The target is a DUF971 family protein from Silvimonas.

Target sequence: MTPQQVVLTAQTLLLDWGDGPLRLTHVQLRAACRCSQCEAARRQGRGQTPAQDIRITRVEPLGHYAVQLVFSDGHDRGIYPWSMLRQLAA

Starting nanobody, numbered sequentially along its chain: QVQLQESGGGLVQAGGSLRLSCAASGTILSSGAVGWYRQAPGKERELVAGITKKILIIYADSVKGRFTISRDNAKNTVYLQMNSLKPEDTAVYYCAVGFGKHLPFGEKYDYWGQGTQVTVSS

The two are predicted to dock like this:
């Protein structure tokens, strides 16, 4: 389900479904990317902690189920279902 | 044809507050993404805050926690509430509206206001 509000700041992506704000840091979101490249790297033991200064540079909703997040390291393959984001913030 | 008009600028002491308004005829502000930009002398225009037609709001790093963008569709007006103002916030502030699908990120806005001066004294 699409949140009622999404707020991007320098520190967090804030999400609110009407039951209060949930906040995820940019580092948490970059580390949680489940694109095929990131998943393959984790399986091969090459998963990396993102740079602490990583930033989301673009937020692009994809239909009504997910959002694409583009990061300052050039990574643009991250697709995040809204349900995944809600679970991460829990 | 389409005119955006900013208001609410002026001179304020550091630590003070101002509320900028952006008004337009018709429903143009409720139909698109709206951005507040500022330009200080000798600097490039920069996005301060943006609000899409739907759910996304973005704030620039330099104004986080101090500024709030909001939209009143009944009045066809977008606001920028500016609190805890600093001398570095001194600039001409512009509202803009656009219909590109990637706004407020890196795309050209279709219509711009004339700007309102904000001056923050120390």
């Amino acid at each position: 389900m699409t949140p009622q509000q999404v707020v991007l700041t320098a520190q967090t992506l804030l999400l609110d479904w009407g039951d209060g704000p949930l906040r995820l840091t940019h580092v948490q979101l970059r580390a949680a990317c489940r694109c095929s490249q990131c998943e393959a790297a984790r399986r091969q033991g090459r998963g990396q902690t993102p740079a602490q200064d990583i930033r989301i540079t673009r937020v692009e909703p994809l239909g009504h189920y997910a959002v694409q997040l583009v990061f300052s390291d050039g990574h643009d393959r991250g697709i995040y279902p809204w349900s995944m984001l809600r679970q991460l913030a829990a | 044809q389409v005119q955006l008009q900013e208001s609410g600028g002026g001179l304020v002491q550091a630590g003070g507050s101002l509320r900028l308004s952006c008004a337009a005829s018709g429903t143009i502000l409720s139909s698109g993404a709206v951005g507040w930009y500022r330009q200080a002398p000798g600097k490039e225009r920069e996005l301060v805050a943006g609000i899409t037609k739907k759910i996304l709001i973005i704030y620039a790093d330099s104004v986080k926690g101090r500024f709030t963008i909001s939209r009143d569709n009944a009045k066809n007006t977008v606001y920028l509430q500016m609190n805890s103002l600093k001398p570095e916030d001194t600039a001409v502030y512009y509202c803009a509206v656009g219909f590109g699908k990637h706004l407020p990120f890196g795309e050209k806005y279709d219509y711009w206001g004339q700007g309102t001066q904000v001056t923050v004294s120390s």

All structures and effects on binding here are computed rather than measured, and may be mistaken.

## Design 1

Problem: Is the Ile57Thr/Phe105Tyr binder predicted to improve on the starting design?

Solution: No, it is a large step backward. Binder Ile57, in CDR2, lies against target Gln5 and Val7 and forms backbone hydrogen bonds with Val6 and Leu8. Binder Phe105, in CDR3, rests on target Leu8, Thr57, Arg58 and Val59. Both mutations add hydroxyls, which may be costly to bury, but the variant cannot be placed reliably on the target.

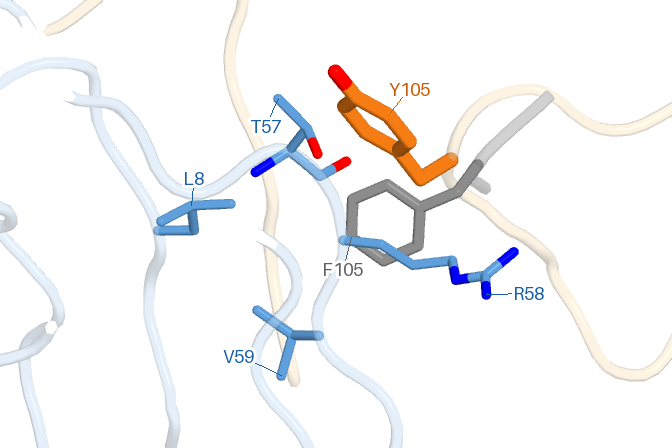
Phe105Tyr is overlaid on the earlier pose, with the old side chain gray, the new one orange, and target Leu8, Thr57, Arg58 and Val59 blue. Dashes in these pictures mark polar contacts in a single prediction; the text goes by what most predictions agree on, which may be fewer bonds.

## Design 2

Problem: What happens to binding when the binder carries Ile55Thr/Ile57Glu?

Solution: Predicted binding deteriorates sharply. Binder Ile55 nestles against target Pro3, Gln4 and Val6 and, like Ile57, pairs with the target's backbone. No dependable pose emerges, but a smaller polar residue and a charged one probably cover this strand less well than two isoleucines.

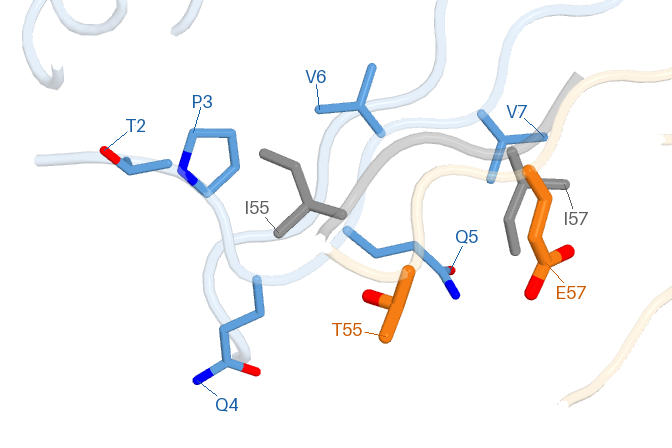
Ile55Thr/Ile57Glu is overlaid on the earlier pose beside target residues Thr2 through Val7.

## Design 3

Problem: What does Leu56Asn/Ile57Val do to the interaction with the target?

Solution: It greatly loosens the predicted interaction. Binder Leu56 bridges target Val6 and Val59, a nonpolar patch that seems ill suited to asparagine, while valine at binder position 57 offers less surface to target Gln5 and Val7. The new contacts are uncertain, and either mutation could be responsible.

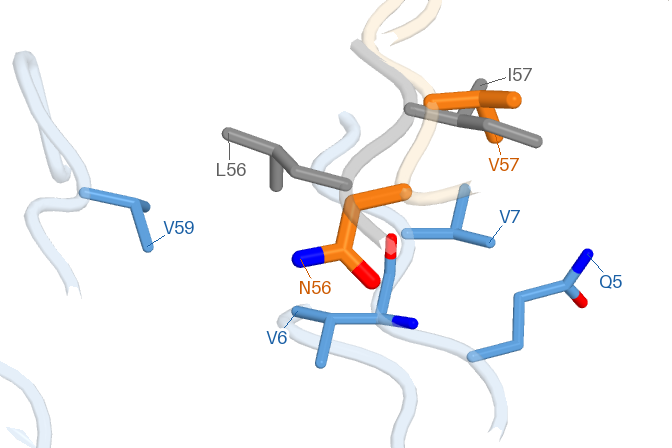
Leu56Asn/Ile57Val is superimposed on the earlier pose near target Gln5, Val6, Val7 and Val59.

## Design 4

Problem: Does the Phe105Leu variant bind more tightly than the best design so far?

Solution: No, predicted binding is much weaker. This mutation alone leaves the binder without a reliable pose. Leucine is still hydrophobic, so the surface formed by target Leu8 and Thr57 through Val59 seems to need the size or flat shape of an aromatic ring.

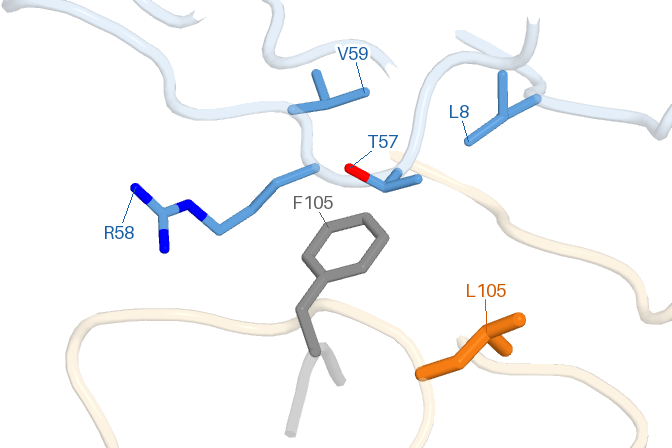
Phe105Leu is shown with target Leu8, Thr57, Arg58 and Val59.

## Design 5

Problem: Does Ile57Leu/His102Gly make this a weaker binder?

Solution: Yes, it is predicted to be weaker. Leucine changes the branching of the side chain that meets target Gln5 and Val7, and glycine replaces a histidine that hydrogen bonds to target Glu60. The variant's placement is uncertain, and this pair cannot separate the two effects.

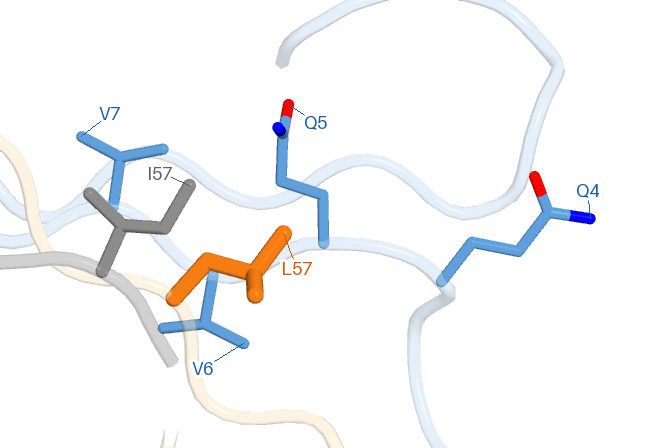
Ile57Leu appears beside target Gln4, Gln5, Val6 and Val7.

## Design 6

Problem: Would you expect Ile55Pro/Phe105Leu to improve on the best design so far?

Solution: No, the prediction is a large step backward, with no trustworthy pose. Phe105Leu is already damaging alone. Proline may add to the harm, since it constrains the backbone and lacks an amide hydrogen where binder Ile55 pairs with target Val6.

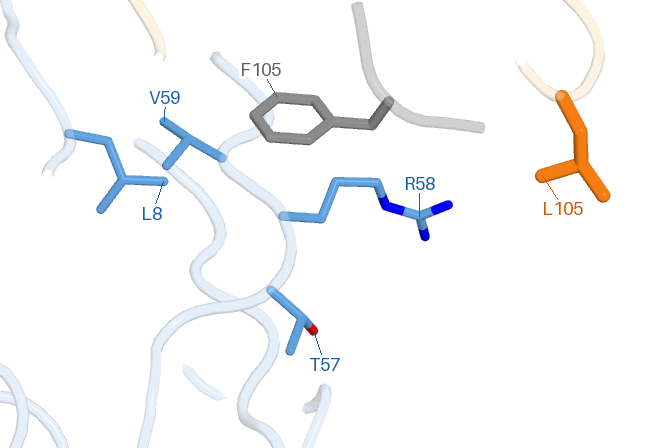
Phe105Leu is laid over the earlier pose near target Leu8 and Thr57 through Val59.

## Design 7

Problem: How does binding respond when the binder carries Leu56Ile/Phe105Asp?

Solution: Binding is expected to deteriorate. Isoleucine reshapes the side chain facing target Val6 and Val59, while aspartate puts a small charged group where a ring covers target Leu8. Losing the ring is a plausible cause, though no reliable pose confirms it.

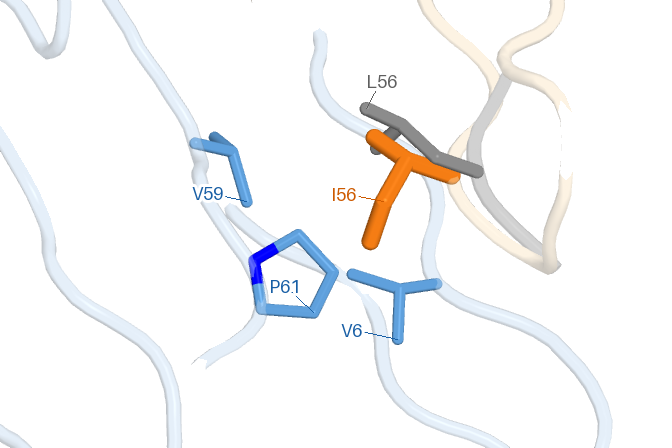
Leu56Ile is shown with target Val6, Val59 and Pro61.

## Design 8

Problem: What is the effect of Tyr59Leu/Phe105Ile on the interaction?

Solution: It loosens the modelled interaction. Binder Tyr59 leans on target Val7 and pairs with the backbone of target Leu8. Both mutations trade rings for smaller, branched side chains, which may cover the surface less fully. Where they would sit remains unresolved.

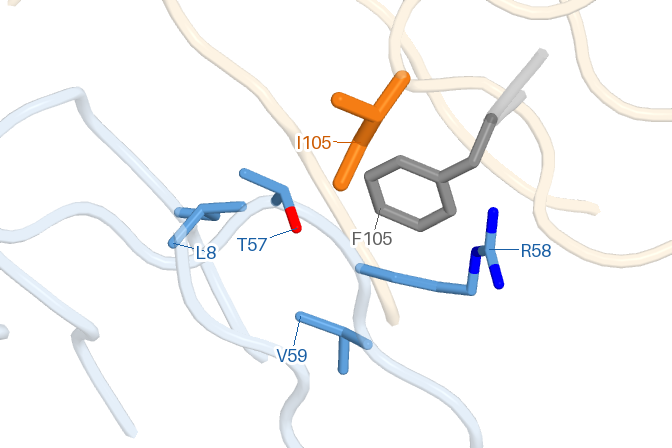
Phe105Ile appears with target Leu8, Thr57, Arg58 and Val59.

## Design 9

Problem: Does the Phe105Tyr/Gly106Asp variant bind more tightly than the best design so far?

Solution: Yes, it is predicted to bind more tightly, and both mutations are carried forward. Of the old ring's partners, binder Tyr105 stays against target Arg58, and it adds a hydrogen bond to the backbone of target Val59. Binder position 106 makes no lasting contact before or after. Elsewhere, binder Lys64 leaves target Gln11, and binder His102 loses its hydrogen bond to target Glu60.

The new bond may help, but neither mutation can take sole credit. Tyrosine's acceptability here casts suspicion on Ile57Thr in Design 1.

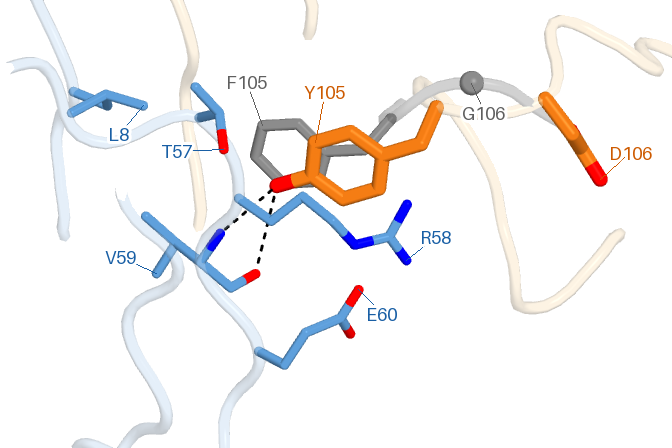
Phe105Tyr/Gly106Asp is shown with target Leu8 and Thr57 through Glu60.

## Design 10

Problem: Does Pro104Gly weaken the binder's hold on the target?

Solution: No, the predicted hold is stronger, and the mutation is kept. Binder Pro104 has no steady partner, and glycine only grazes target Thr57 and Arg58. The gains lie elsewhere: binder Ile55 meets target Trp82, binder Leu56 reaches target Pro61, and binder Asp61 hydrogen bonds to target Gln11. Binder Tyr105 meanwhile gives up its contacts with target Arg58 and Val59. Removing a rigid proline probably lets CDR3 relax and the binder settle differently.

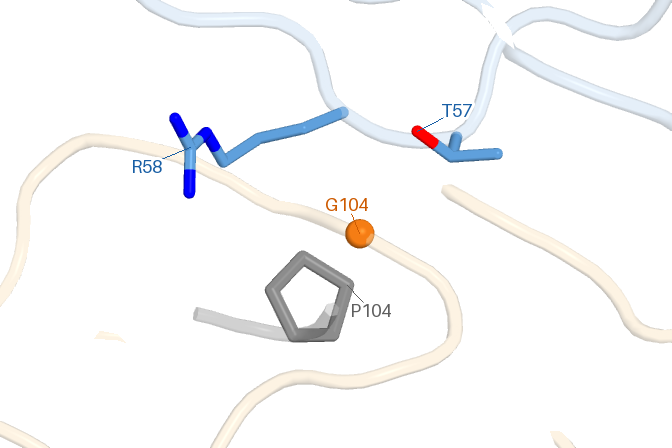
Pro104Gly is shown near target Thr57 and Arg58, with the old binder laid onto the new pose.

## Design 11

Problem: Is Leu56Ser/Tyr59Gly predicted to be an improvement on the best design so far?

Solution: No, it is a major setback, and no convincing pose remains. Serine offers little of the nonpolar surface that binder Leu56 presents to target Val6, Val59 and Pro61, and glycine removes the ring over target Val7. Backbone pairing probably needs this side-chain support.

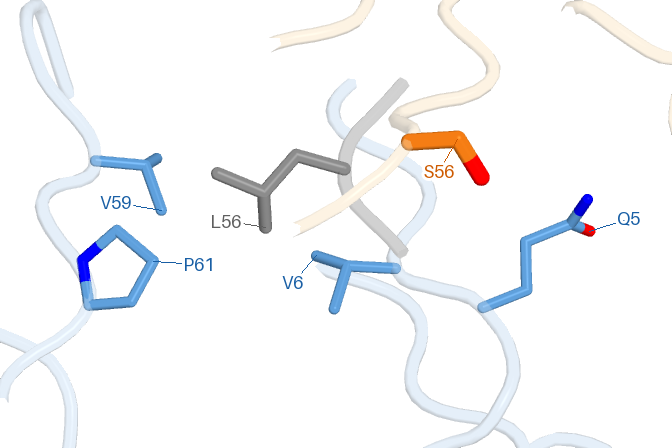
Leu56Ser appears among target Gln5, Val6, Val59 and Pro61.

## Design 12

Problem: What happens to binding when the binder carries Lys101Arg/His102Gly?

Solution: Predicted binding improves greatly, and both mutations are carried forward. Binder residue 101 just brushes target Pro61, whether lysine or arginine. Binder His102 presses against target Arg58 and Glu60, whereas glycine only skims Arg58 through Pro61.

These light contacts do not explain the gain. Glycine may let CDR3 lie more comfortably along the target strand, but its effect is not isolated, and it also appears in the unfavorable Design 5, so context matters.

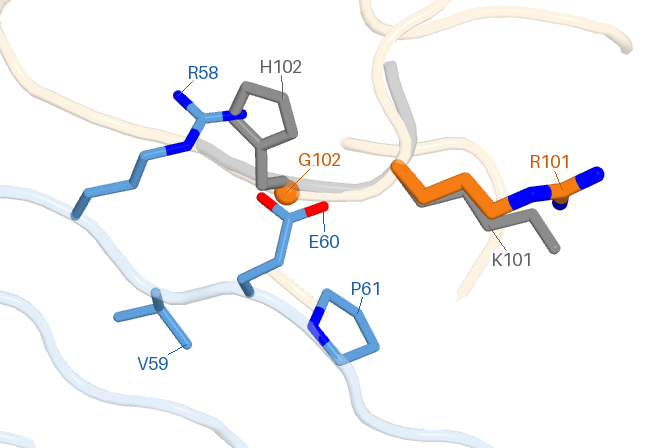
Lys101Arg/His102Gly is shown beside target Arg58, Val59, Glu60 and Pro61.

## Design 13

Problem: What does Lys54Leu/Ile57Asn do to the interaction?

Solution: It loosens the computed interaction severely, leaving the pose uncertain. Binder Lys54 has no persistent target contact, while binder Ile57 sits amid the paired strand, against target Gln5 and Val7. Polar asparagine is therefore the likelier cause, although Lys54Leu may contribute.

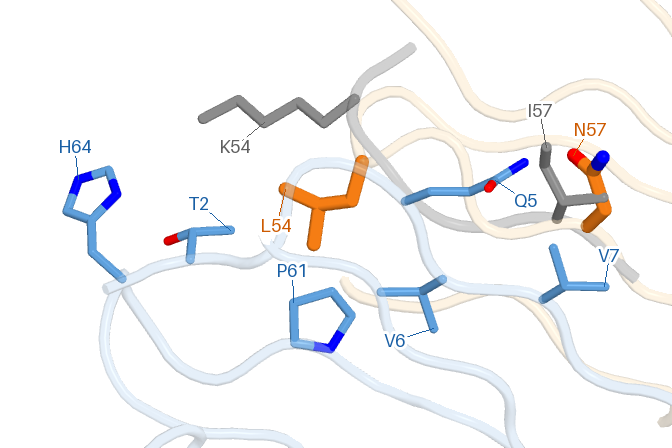
Lys54Leu/Ile57Asn appears with target Thr2, Gln5, Val6, Val7, Pro61 and His64.

## Design 14

Problem: Does the Tyr59Met/Leu103Tyr variant bind more tightly than the best design so far?

Solution: No, modelled binding is far weaker. Binder Leu103 shares a backbone hydrogen bond with target Val59, which a bulkier side chain might disturb. Flexible methionine may also cover target Val7 less well than tyrosine. Without a reliable pose, both explanations stay open.

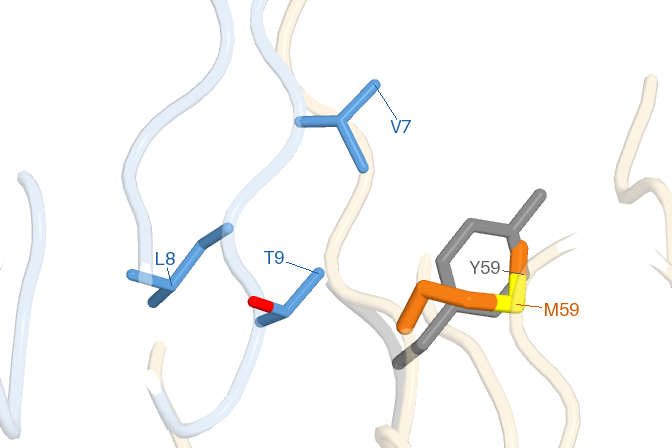
Tyr59Met is shown beside target Val7, Leu8 and Thr9.

## Design 15

Problem: Does Tyr59Trp/Tyr105Asp make this a weaker binder?

Solution: Yes, it is predicted to be much weaker, with no settled pose. In the best design so far, binder Tyr105 covers target Leu8 and Thr57, hydrogen bonds to the Ala10 backbone, and pairs its own backbone with Thr57. Aspartate lacks that reach and nonpolar surface, while tryptophan may crowd target Val7.

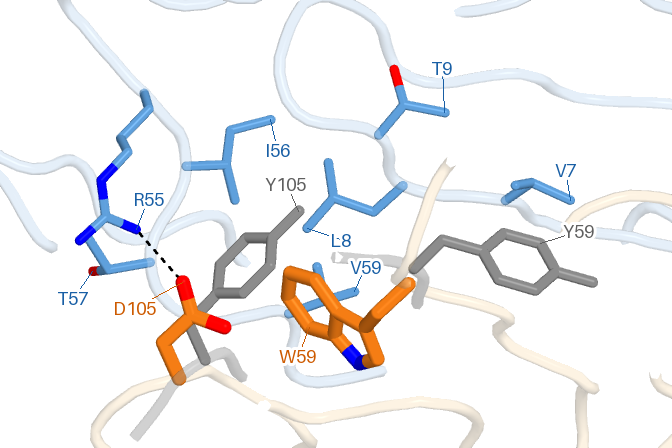
Tyr59Trp/Tyr105Asp appears with target Val7 through Thr9, Arg55 through Thr57, and Val59.

## Design 16

Problem: Would you expect Ile55His to improve on the best design so far?

Solution: No, the prediction is a large step backward. Histidine keeps the backbone hydrogen bond with target Val6 but loses isoleucine's packing against Pro3, Gln4, Val6 and Trp82. Binder Lys64 also loses a hydrogen bond to target Gln11. A flat, polar ring seems a poor match for this largely nonpolar corner.

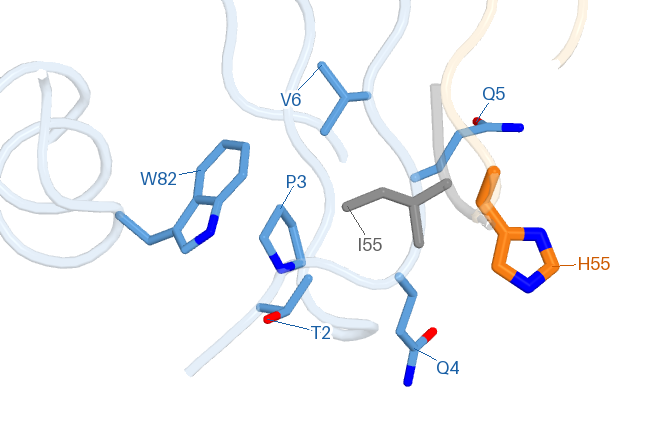
Ile55His is shown with target Thr2 through Val6 and Trp82.

## Design 17

Problem: How does binding respond when the binder carries Thr52Leu?

Solution: Predicted binding stays about level, and the mutation is not kept. Binder Thr52 makes no steady contact, and leucine scarcely reaches target Pro61. Binder Arg101 gains packing against target Glu60, while binder Ile55 loses it against target Pro3, Val6 and Trp82. These shifts may offset each other, and they suggest that lost packing alone does not explain Ile55His.

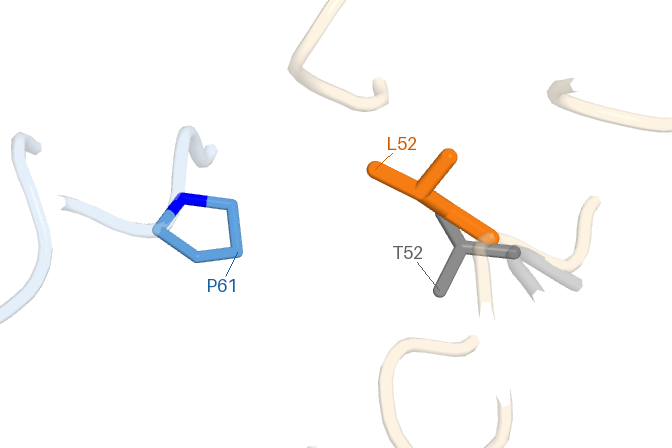
Thr52Leu appears beside target Pro61.

## Design 18

Problem: What does Tyr59Trp/Leu103Phe do to the interaction?

Solution: It greatly loosens the predicted interaction. Both mutations enlarge binder residues whose backbones bond to the target, at Leu8 and Val59 respectively. Extra bulk may disrupt that pairing, but the pose is unreliable and neither mutation is tested alone.

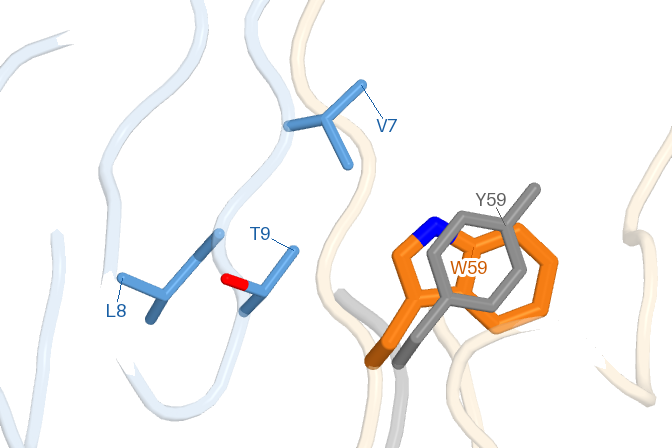
Tyr59Trp is shown with target Val7, Leu8 and Thr9.

## What the predictions favor

The best design overall is Design 12, which carries Lys101Arg/His102Gly/Pro104Gly/Phe105Tyr/Gly106Asp. It has a confidently modelled interface and is predicted to bind far better than the starting nanobody.

Final sequence: QVQLQESGGGLVQAGGSLRLSCAASGTILSSGAVGWYRQAPGKERELVAGITKKILIIYADSVKGRFTISRDNAKNTVYLQMNSLKPEDTAVYYCAVGFGRGLGYDEKYDYWGQGTQVTVSS

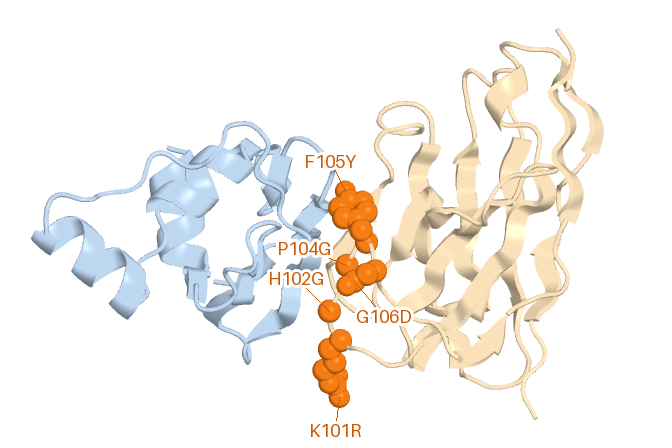
The whole final complex shows the target in pale blue and the binder in pale orange, with side chains that differ from the start as orange spheres.

The predictions favor a CDR2 that pairs its backbone with target Val6 and Leu8 and covers the surrounding surface with hydrophobic side chains: Ile55, Leu56, Ile57, Ile58 and aromatic Tyr59. Every design altering binder position 55, 56, 57 or 59 fares worse, although nearly all carry two mutations. Nearby, binder Asp61 and Lys64 supply polar groups that hydrogen bond to target Gln11.

In CDR3, they favor an aromatic ring at position 105 against target Leu8 and Thr57, with binder Leu103 pairing with the backbone of target Val59 and binder Glu107 forming a salt bridge with target Arg58. Glycine is preferred to proline at binder position 104, while Arg101/Gly102 and Tyr105/Asp106 are supported only as pairs.

They argue against polar residues or proline at binder positions 55 to 57, swapping out binder Tyr59, and losing the ring at 105. This target appears to want a preserved hydrophobic CDR2 strand beside a CDR3 flexible enough to seat its aromatic anchor.